# Nanobody substitutions against a Bacteroidota anti-sigma factor antagonist

The starting design is a 123-residue nanobody that sits against a helix and an adjoining strand of an anti-sigma factor antagonist from Bacteroidota.

Target: MSFSTKKYDNYTLIVFSTDKLDAVVSPDLKAELVLINKGGEKNILIDLTSVKYCDSSGLSALLIGNRLCKEASGSFILSCLQASVQKLIVISQLDSVLTITPTLPEAIDLLFMEEIERDLDLGDLDD

Starting nanobody: EVQLLESGGGEVQPGGSLRLSCAASGFTISSAFMSWYRQAPGKQREWVSTIYSESYTRYAESVKGRFTISRDNAKNTLYLQMSSLRAEDTAVYYCAKPEYNYGSKSYTYFWYWGQGTLVTVKP

Modelled complex:
Amino acid sequence: MSFSTKKYDNYTLIVFSTDKLDAVVSPDLKAELVLINKGGEKNILIDLTSVKYCDSSGLSALLIGNRLCKEASGSFILSCLQASVQKLIVISQLDSVLTITPTLPEAIDLLFMEEIERDLDLGDLDD
Amino acid sequence: EVQLLESGGGEVQPGGSLRLSCAASGFTISSAFMSWYRQAPGKQREWVSTIYSESYTRYAESVKGRFTISRDNAKNTLYLQMSSLRAEDTAVYYCAKPEYNYGSKSYTYFWYWGQGTLVTVKP
Repeated sequence: MSFSTKKYDNYTLIVFSTDKLDAVVSPDLKAELVLINKGGEKNILIDLTSVKYCDSSGLSALLIGNRLCKEASGSFILSCLQASVQKLIVISQLDSVLTITPTLPEAIDLLFMEEIERDLDLGDLDD
Repeated sequence: EVQLLESGGGEVQPGGSLRLSCAASGFTISSAFMSWYRQAPGKQREWVSTIYSESYTRYAESVKGRFTISRDNAKNTLYLQMSSLRAEDTAVYYCAKPEYNYGSKSYTYFWYWGQGTLVTVKP
């Protein structure tokens, strides 16, 4: 298995067990993201601890997850990126598209910060 | 620069109470989301509580009804009032501030952490 999925009360967590997020893994990940979204989950957290390599196919899968969650007014958060994956995201100019935290507990905390802003209309904090 | 300095930890008997303090500098705490985390020996760091505004706070299920997060904006200080303490509450407690800023060009977030304060609940 390349990844596992577990549903929690406020989000679904995907954890990779392989070191590559590439064309071998990407179709299964895309299918899982669609199924999670069709099941009504708007919040997805991704733990990339094991992933040492990612290519354009892997990035495409992550971007699909991001779009599905944003269209559902939810959160899509990546955590535990290794330096190689972080660099790819920066080079691809996706560091202003994909939301990233250092660790999973911080991703969960950020999720609730985002949920509070969406639910409580804290938009009175103008930029 | 952002600095966070925790204090107030110590030893306490089960059922006891402690108040942790976190003196903040380099930013105004009234305009920030602030969190407490803890790490027990041999365990992963876990989220305890976050204050979003004076009217909006959240707590981990394991501490609901026993812990209260608050802040004193005049002193720029965050608090965690802990009561009904249990052995499983023994941990190093950390004050944390996410770099959550509206209008940032990067979506890569990181947290500022204090050095932590040890709370020991005697068996």

All structures and outcomes here are computed predictions, and nothing has been measured. Numbering is sequential along each chain and follows no antibody scheme.

Binder residues F33, Y52, R58 and P98 cover a hydrophobic helix face formed by target F112, M113 and I116, while binder S35, Y37 and T50 hydrogen-bond to target D109. CDR3 runs beside the strand, making backbone hydrogen bonds with target I100. Each variant is built from and compared with the baseline, the best design so far. Substitutions are always in the binder.

## S106→G/W111→F

In CDR3, S106 has no steady contact, whereas W111 rests on target T101, P102 and E106. Predicted affinity decreases. No reliable pose emerges; the smaller ring may cover too little surface, or glycine may loosen the loop.

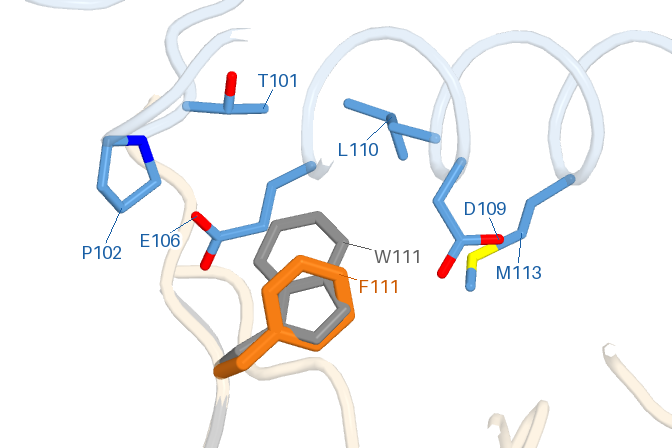
W111→F is overlaid on the earlier pose near target T101, P102 and E106, with the old side chain gray, the new one orange and target residues blue. Dashes in these pictures mark polar contacts in a single prediction; the text goes by what most predictions agree on, which may be fewer bonds.

## S106→Y/T108→V

S106 lacks a stable partner, and nearby T108 only grazes target Q86, D95 and I100. Predicted binding is greatly reduced. The placement is uncertain, so added bulk and the loss of threonine's hydroxyl both remain possible causes.

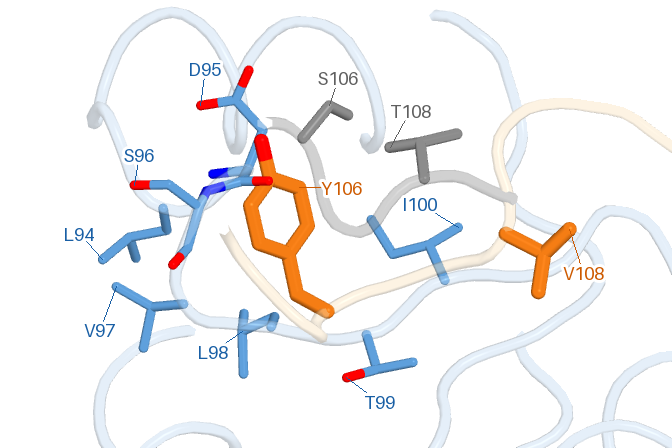
S106→Y/T108→V is overlaid on the earlier pose beside target L94 through I100.

## Y109→L

Y109 in CDR3 contacts target T99 and L110, and its backbone pairs with target I100. The variant is predicted to bind much worse. It has no dependable pose, suggesting that leucine's hydrophobicity cannot replace tyrosine's shape and hydroxyl.

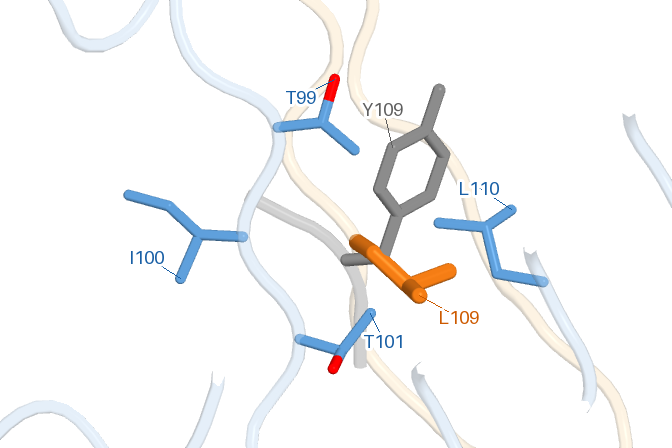
Y109→L appears on the earlier pose with target T99, I100 and L110.

## T108→S/W111→F

T108 brushes the target, while W111 lies against target T101, P102 and E106. This pair is inferior by the score, and its pose is unresolved. Two weaker variants now share F111, which implicates the smaller ring without isolating it.

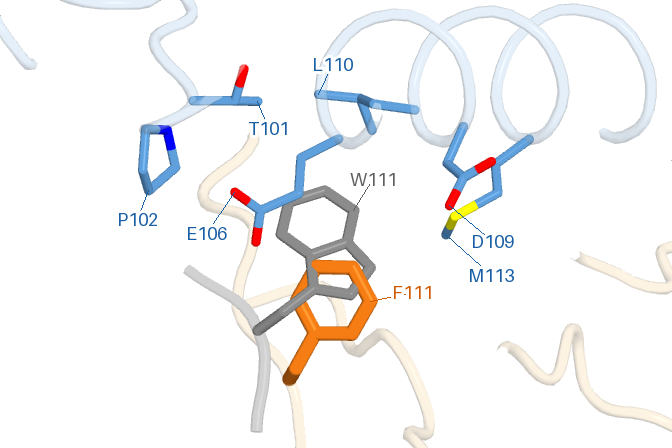
W111→F is shown with target T101, P102 and E106.

## Y56→P

Y56 in CDR2 makes no lasting contact. Predicted affinity decreases sharply. The complex is poorly defined, perhaps because proline restricts the backbone and distorts the loop carrying binder Y52.

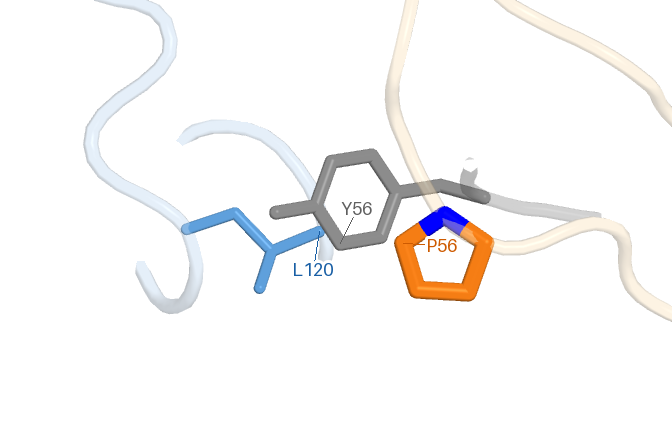
Y56→P is placed on the earlier pose near target L120.

## W111→Y

Tyrosine replaces the indole that covers target T101, P102 and E106. The substitution is expected to reduce affinity greatly. No firm pose results, but this single change suggests that the site prefers tryptophan's larger ring system.

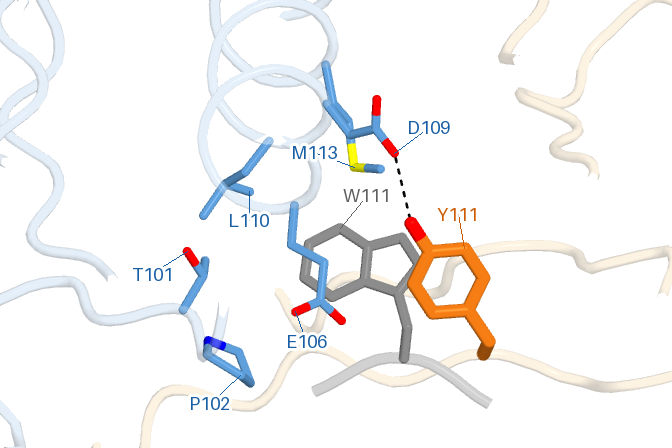
W111→Y is drawn beside target P102, E106 and D109.

## K105→R

K105 in CDR3 has no regular target partner, and arginine retains its positive charge. The variant is far inferior by the score. Its placement is unreliable, and the contacts do not explain the loss.

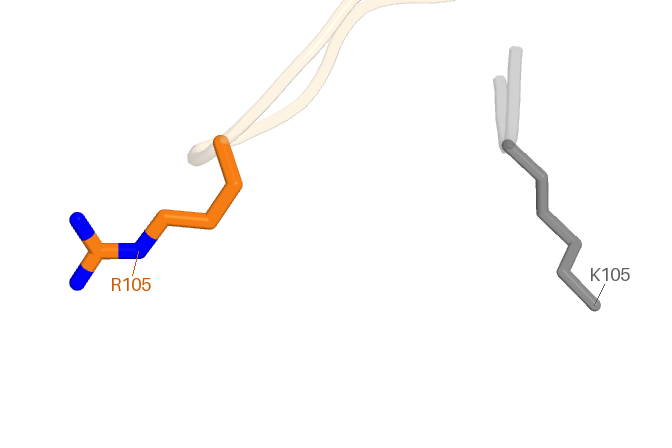
K105→R is overlaid on the earlier pose, with no target residue close enough to draw.

## Y56→F/P98→S

Y56 has no steady contact, while P98 at the base of CDR3 touches target M113. Predicted binding is strongly reduced, with no settled pose. Serine may sacrifice proline's rigidity and nonpolar packing, though either substitution could be responsible.

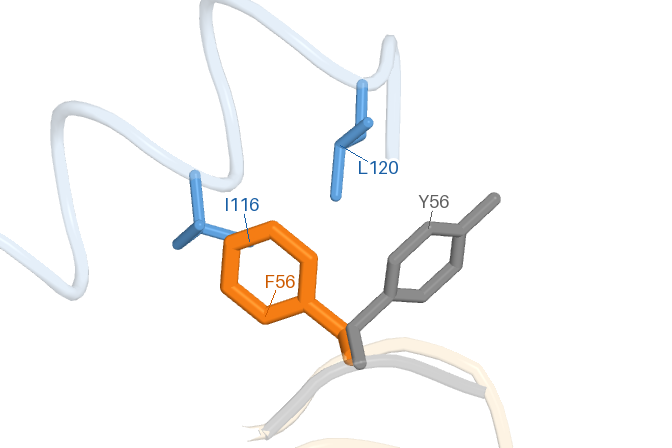
Y56→F appears on the earlier pose near target I116 and L120.

## Y109→W

Tryptophan enlarges the ring lying against target T99 and L110. Predicted affinity decreases steeply, and the arrangement becomes uncertain. Since leucine also fares poorly, this strand-side position seems to need tyrosine's particular fit.

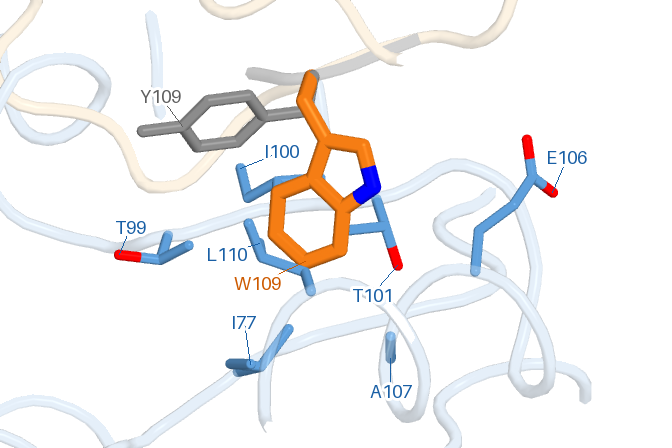
Y109→W is set on the earlier pose among target T99, T101 and L110.

## Y52→F/K105→Q

Y52 in CDR2 meets target F112, M113 and I116; K105 has no consistent contact. The pair is predicted to bind far worse. It removes both a hydroxyl and a charge, and no trustworthy pose shows which matters.

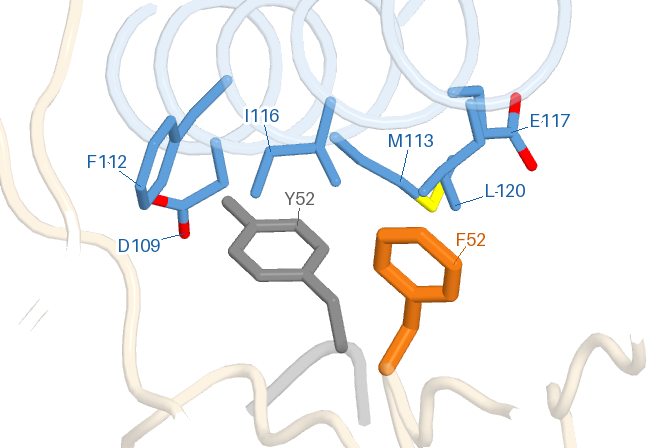
Y52→F is shown with target F112, M113 and I116.

## Y100→F

Y100 in CDR3 leans on target L110 and E117, hydrogen-bonding to the latter. Removing its hydroxyl is expected to reduce affinity severely. Although the new geometry is unclear, the bond to target E117 probably helps anchor this baseline.

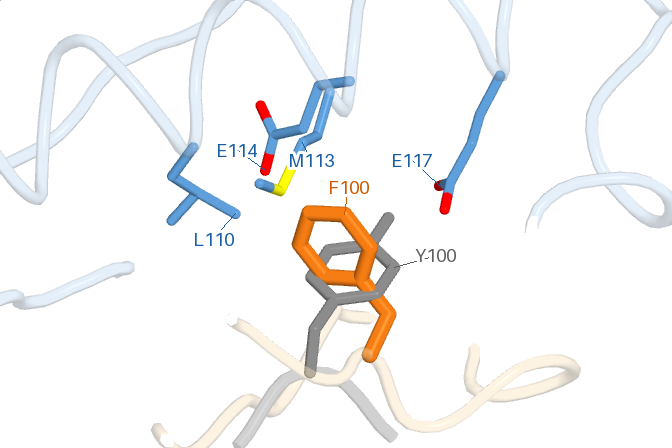
Y100→F is drawn with target L110, M113 and E117.

## F33→I/Y107→H

F33 in CDR1 touches target M113. Y107 in CDR3 lies along target S96, V97 and L98, its backbone bonded to target I100. Predicted binding is much reduced, leaving the starting design as the baseline. No clear pose forms; either smaller side chain may give up useful packing.

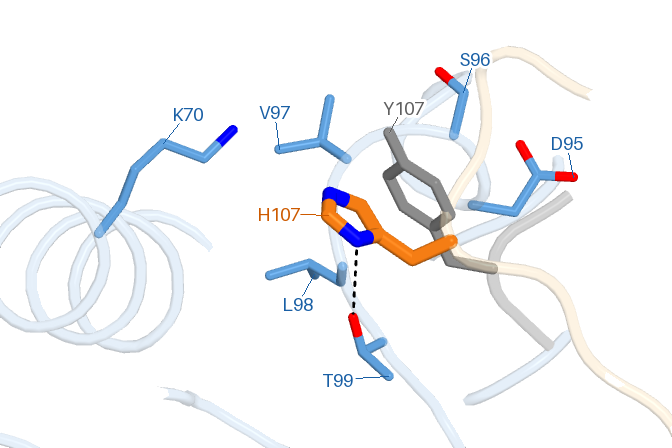
Y107→H appears beside target S96, V97 and L98.

## F33→Y/Y56→H

F33 rests on target M113, and Y56 lacks a steady partner. Predicted affinity increases greatly, and this variant becomes the baseline.

Y33 keeps the methionine contact and also reaches target E117, forming a hydrogen bond, while H56 settles against target I116. Tyrosine plausibly suits this spot because its ring covers nonpolar surface while its hydroxyl meets a carboxylate. The two contributions cannot be separated.

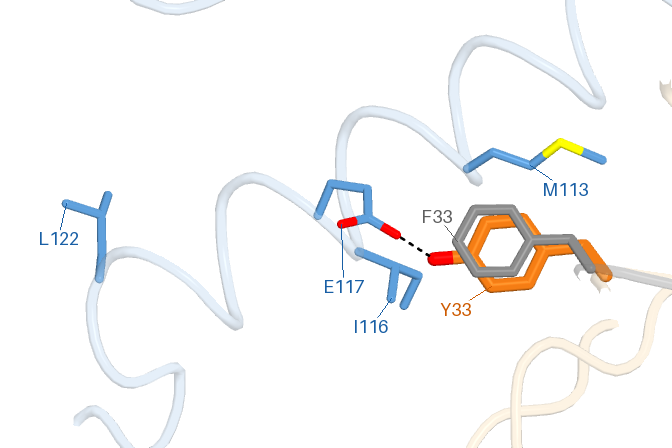
F33→Y is shown with target M113, I116 and E117.

## F110→E/W111→H

In CDR3, F110 has no persistent contact, while W111 covers target T101, P102 and E106. This variant is far inferior by the score and cannot be placed reliably. Shrinking the indole is again a likely cost, and the acidic target helix may also repel glutamate.

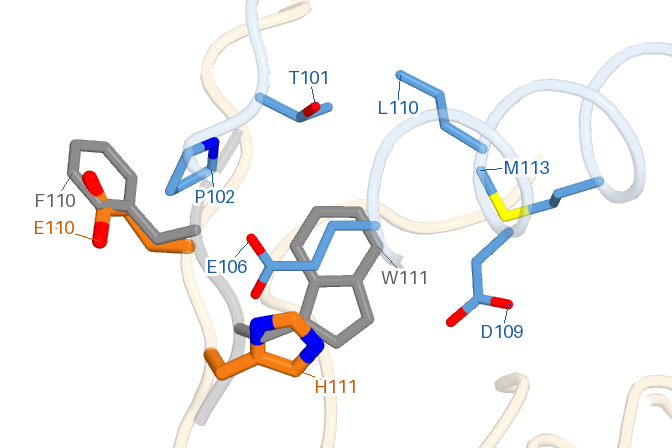
F110→E/W111→H is drawn near target P102, E106 and D109.

## Y100→R/S106→L

In this baseline, Y100 contacts target L110 and E117, and S106 skims target D95. Predicted binding is improved, so both substitutions are carried forward.

L106 nestles against target Q86 and I100, whereas R100 has no steady contact. The pose shifts: framework Y37 gains packing against target D109, and W47 against target I108 and D109. Binder Y107 loses its contact with target S96 and its backbone bond to I100, and binder Y109 leaves target T99.

The new packing may outweigh these losses, though neither substitution is tested alone. Binder Y100 may be dispensable now because Y33 supplies a hydrogen bond to target E117.

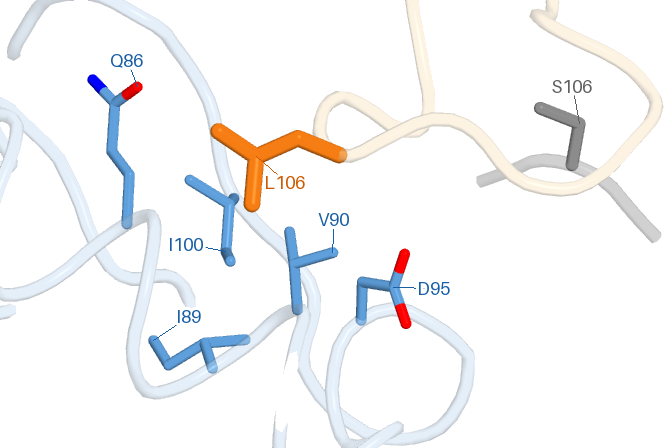
S106→L is shown near target Q86 and I100, with the old binder laid onto the new pose.

## S35→I

S35 in CDR1 hydrogen-bonds to target D109. Isoleucine here is expected to reduce affinity drastically. The pose is undetermined, but a bulky side chain without a hydroxyl would probably crowd the carboxylate and deprive it of a partner.

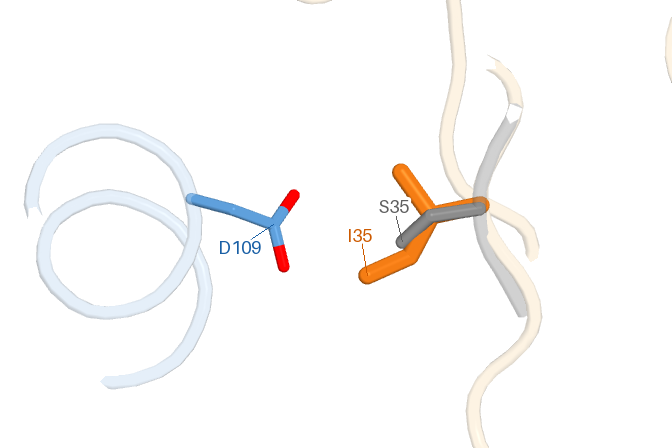
S35→I appears beside target D109.

## Y52→W

Y52 lies across target F112, M113 and I116. The variant is predicted to bind better and becomes the baseline.

W52 contacts target I116 and L120, farther along the helix. Binder H56 trades target L125 for L120, and binder R58 gains packing on target I116 and a salt bridge to target D119. Binder W111 loses target T101. The broader indole seems to favor coverage of the helix's next hydrophobic turn.

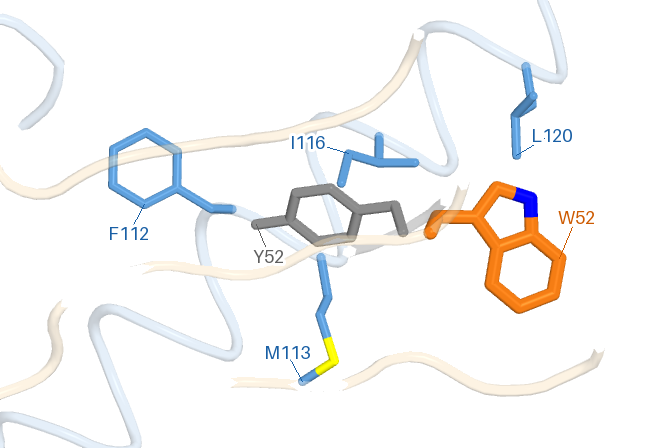
Y52→W is drawn with target F112, M113, I116 and L120.

## Y33→N/Y109→D

Y33 touches target M113 and I116 and hydrogen-bonds to target E117; Y109 now rests on target L110 and M113. Predicted affinity decreases greatly, so the baseline stands. No convincing pose remains, plausibly because short polar side chains replace two rings on a hydrophobic face.

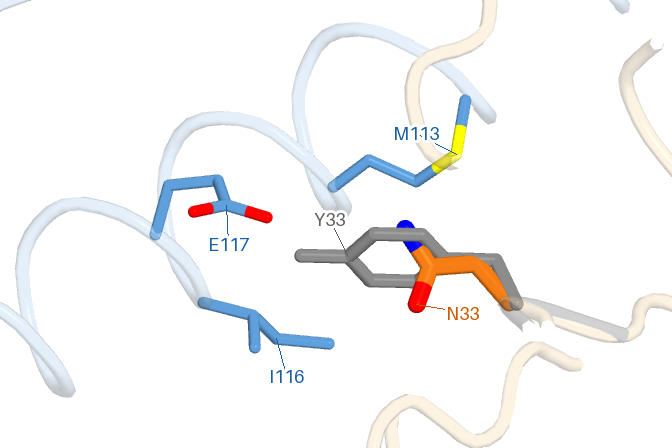
Y33→N is overlaid on the earlier pose with target M113, I116 and E117.

## F33→Y/Y52→W/Y56→H/Y100→R/S106→L

The best design carries these five substitutions. It is predicted to bind far better than the start, with a confidently modelled interface.

Final nanobody: EVQLLESGGGEVQPGGSLRLSCAASGFTISSAYMSWYRQAPGKQREWVSTIWSESHTRYAESVKGRFTISRDNAKNTLYLQMSSLRAEDTAVYYCAKPERNYGSKLYTYFWYWGQGTLVTVKP

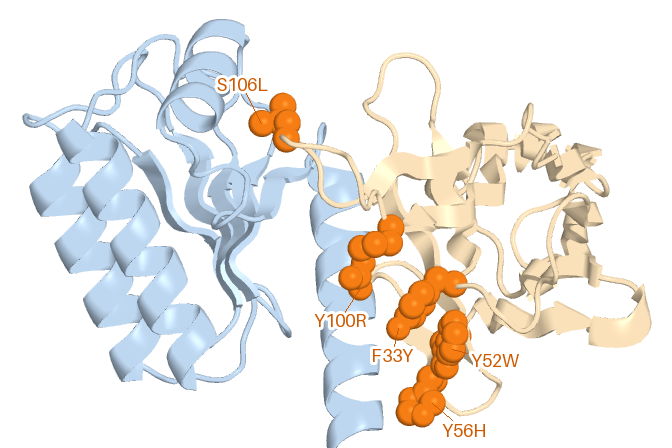
The final complex shows the target in pale blue, the binder in pale orange and the substituted side chains as orange spheres.

The predictions favor aromatic coverage of the target helix: binder Y109 on target L110 and M113, Y33 on target M113 and I116, and W52 and H56 on target I116 and L120. Beside the helix, hydrophobic L106 and aromatic Y107 of the binder cover target I100 and reach target Q86.

They also favor polar partners for the helix's acidic residues. Target D109 hydrogen-bonds with binder S35, Y37, W47, T50 and W111, target E117 with binder Y33, and target D119 pairs with binder R58.

On the evidence of single substitutions, the changes to avoid in the binder are a bulky nonpolar residue at 35, proline at 56, leucine or tryptophan at 109, a smaller ring at 111 and, for unexplained reasons, arginine at 105. Binder position 100 appears to depend on context, with the predictions favoring designs that keep some hydrogen-bond partner for target E117.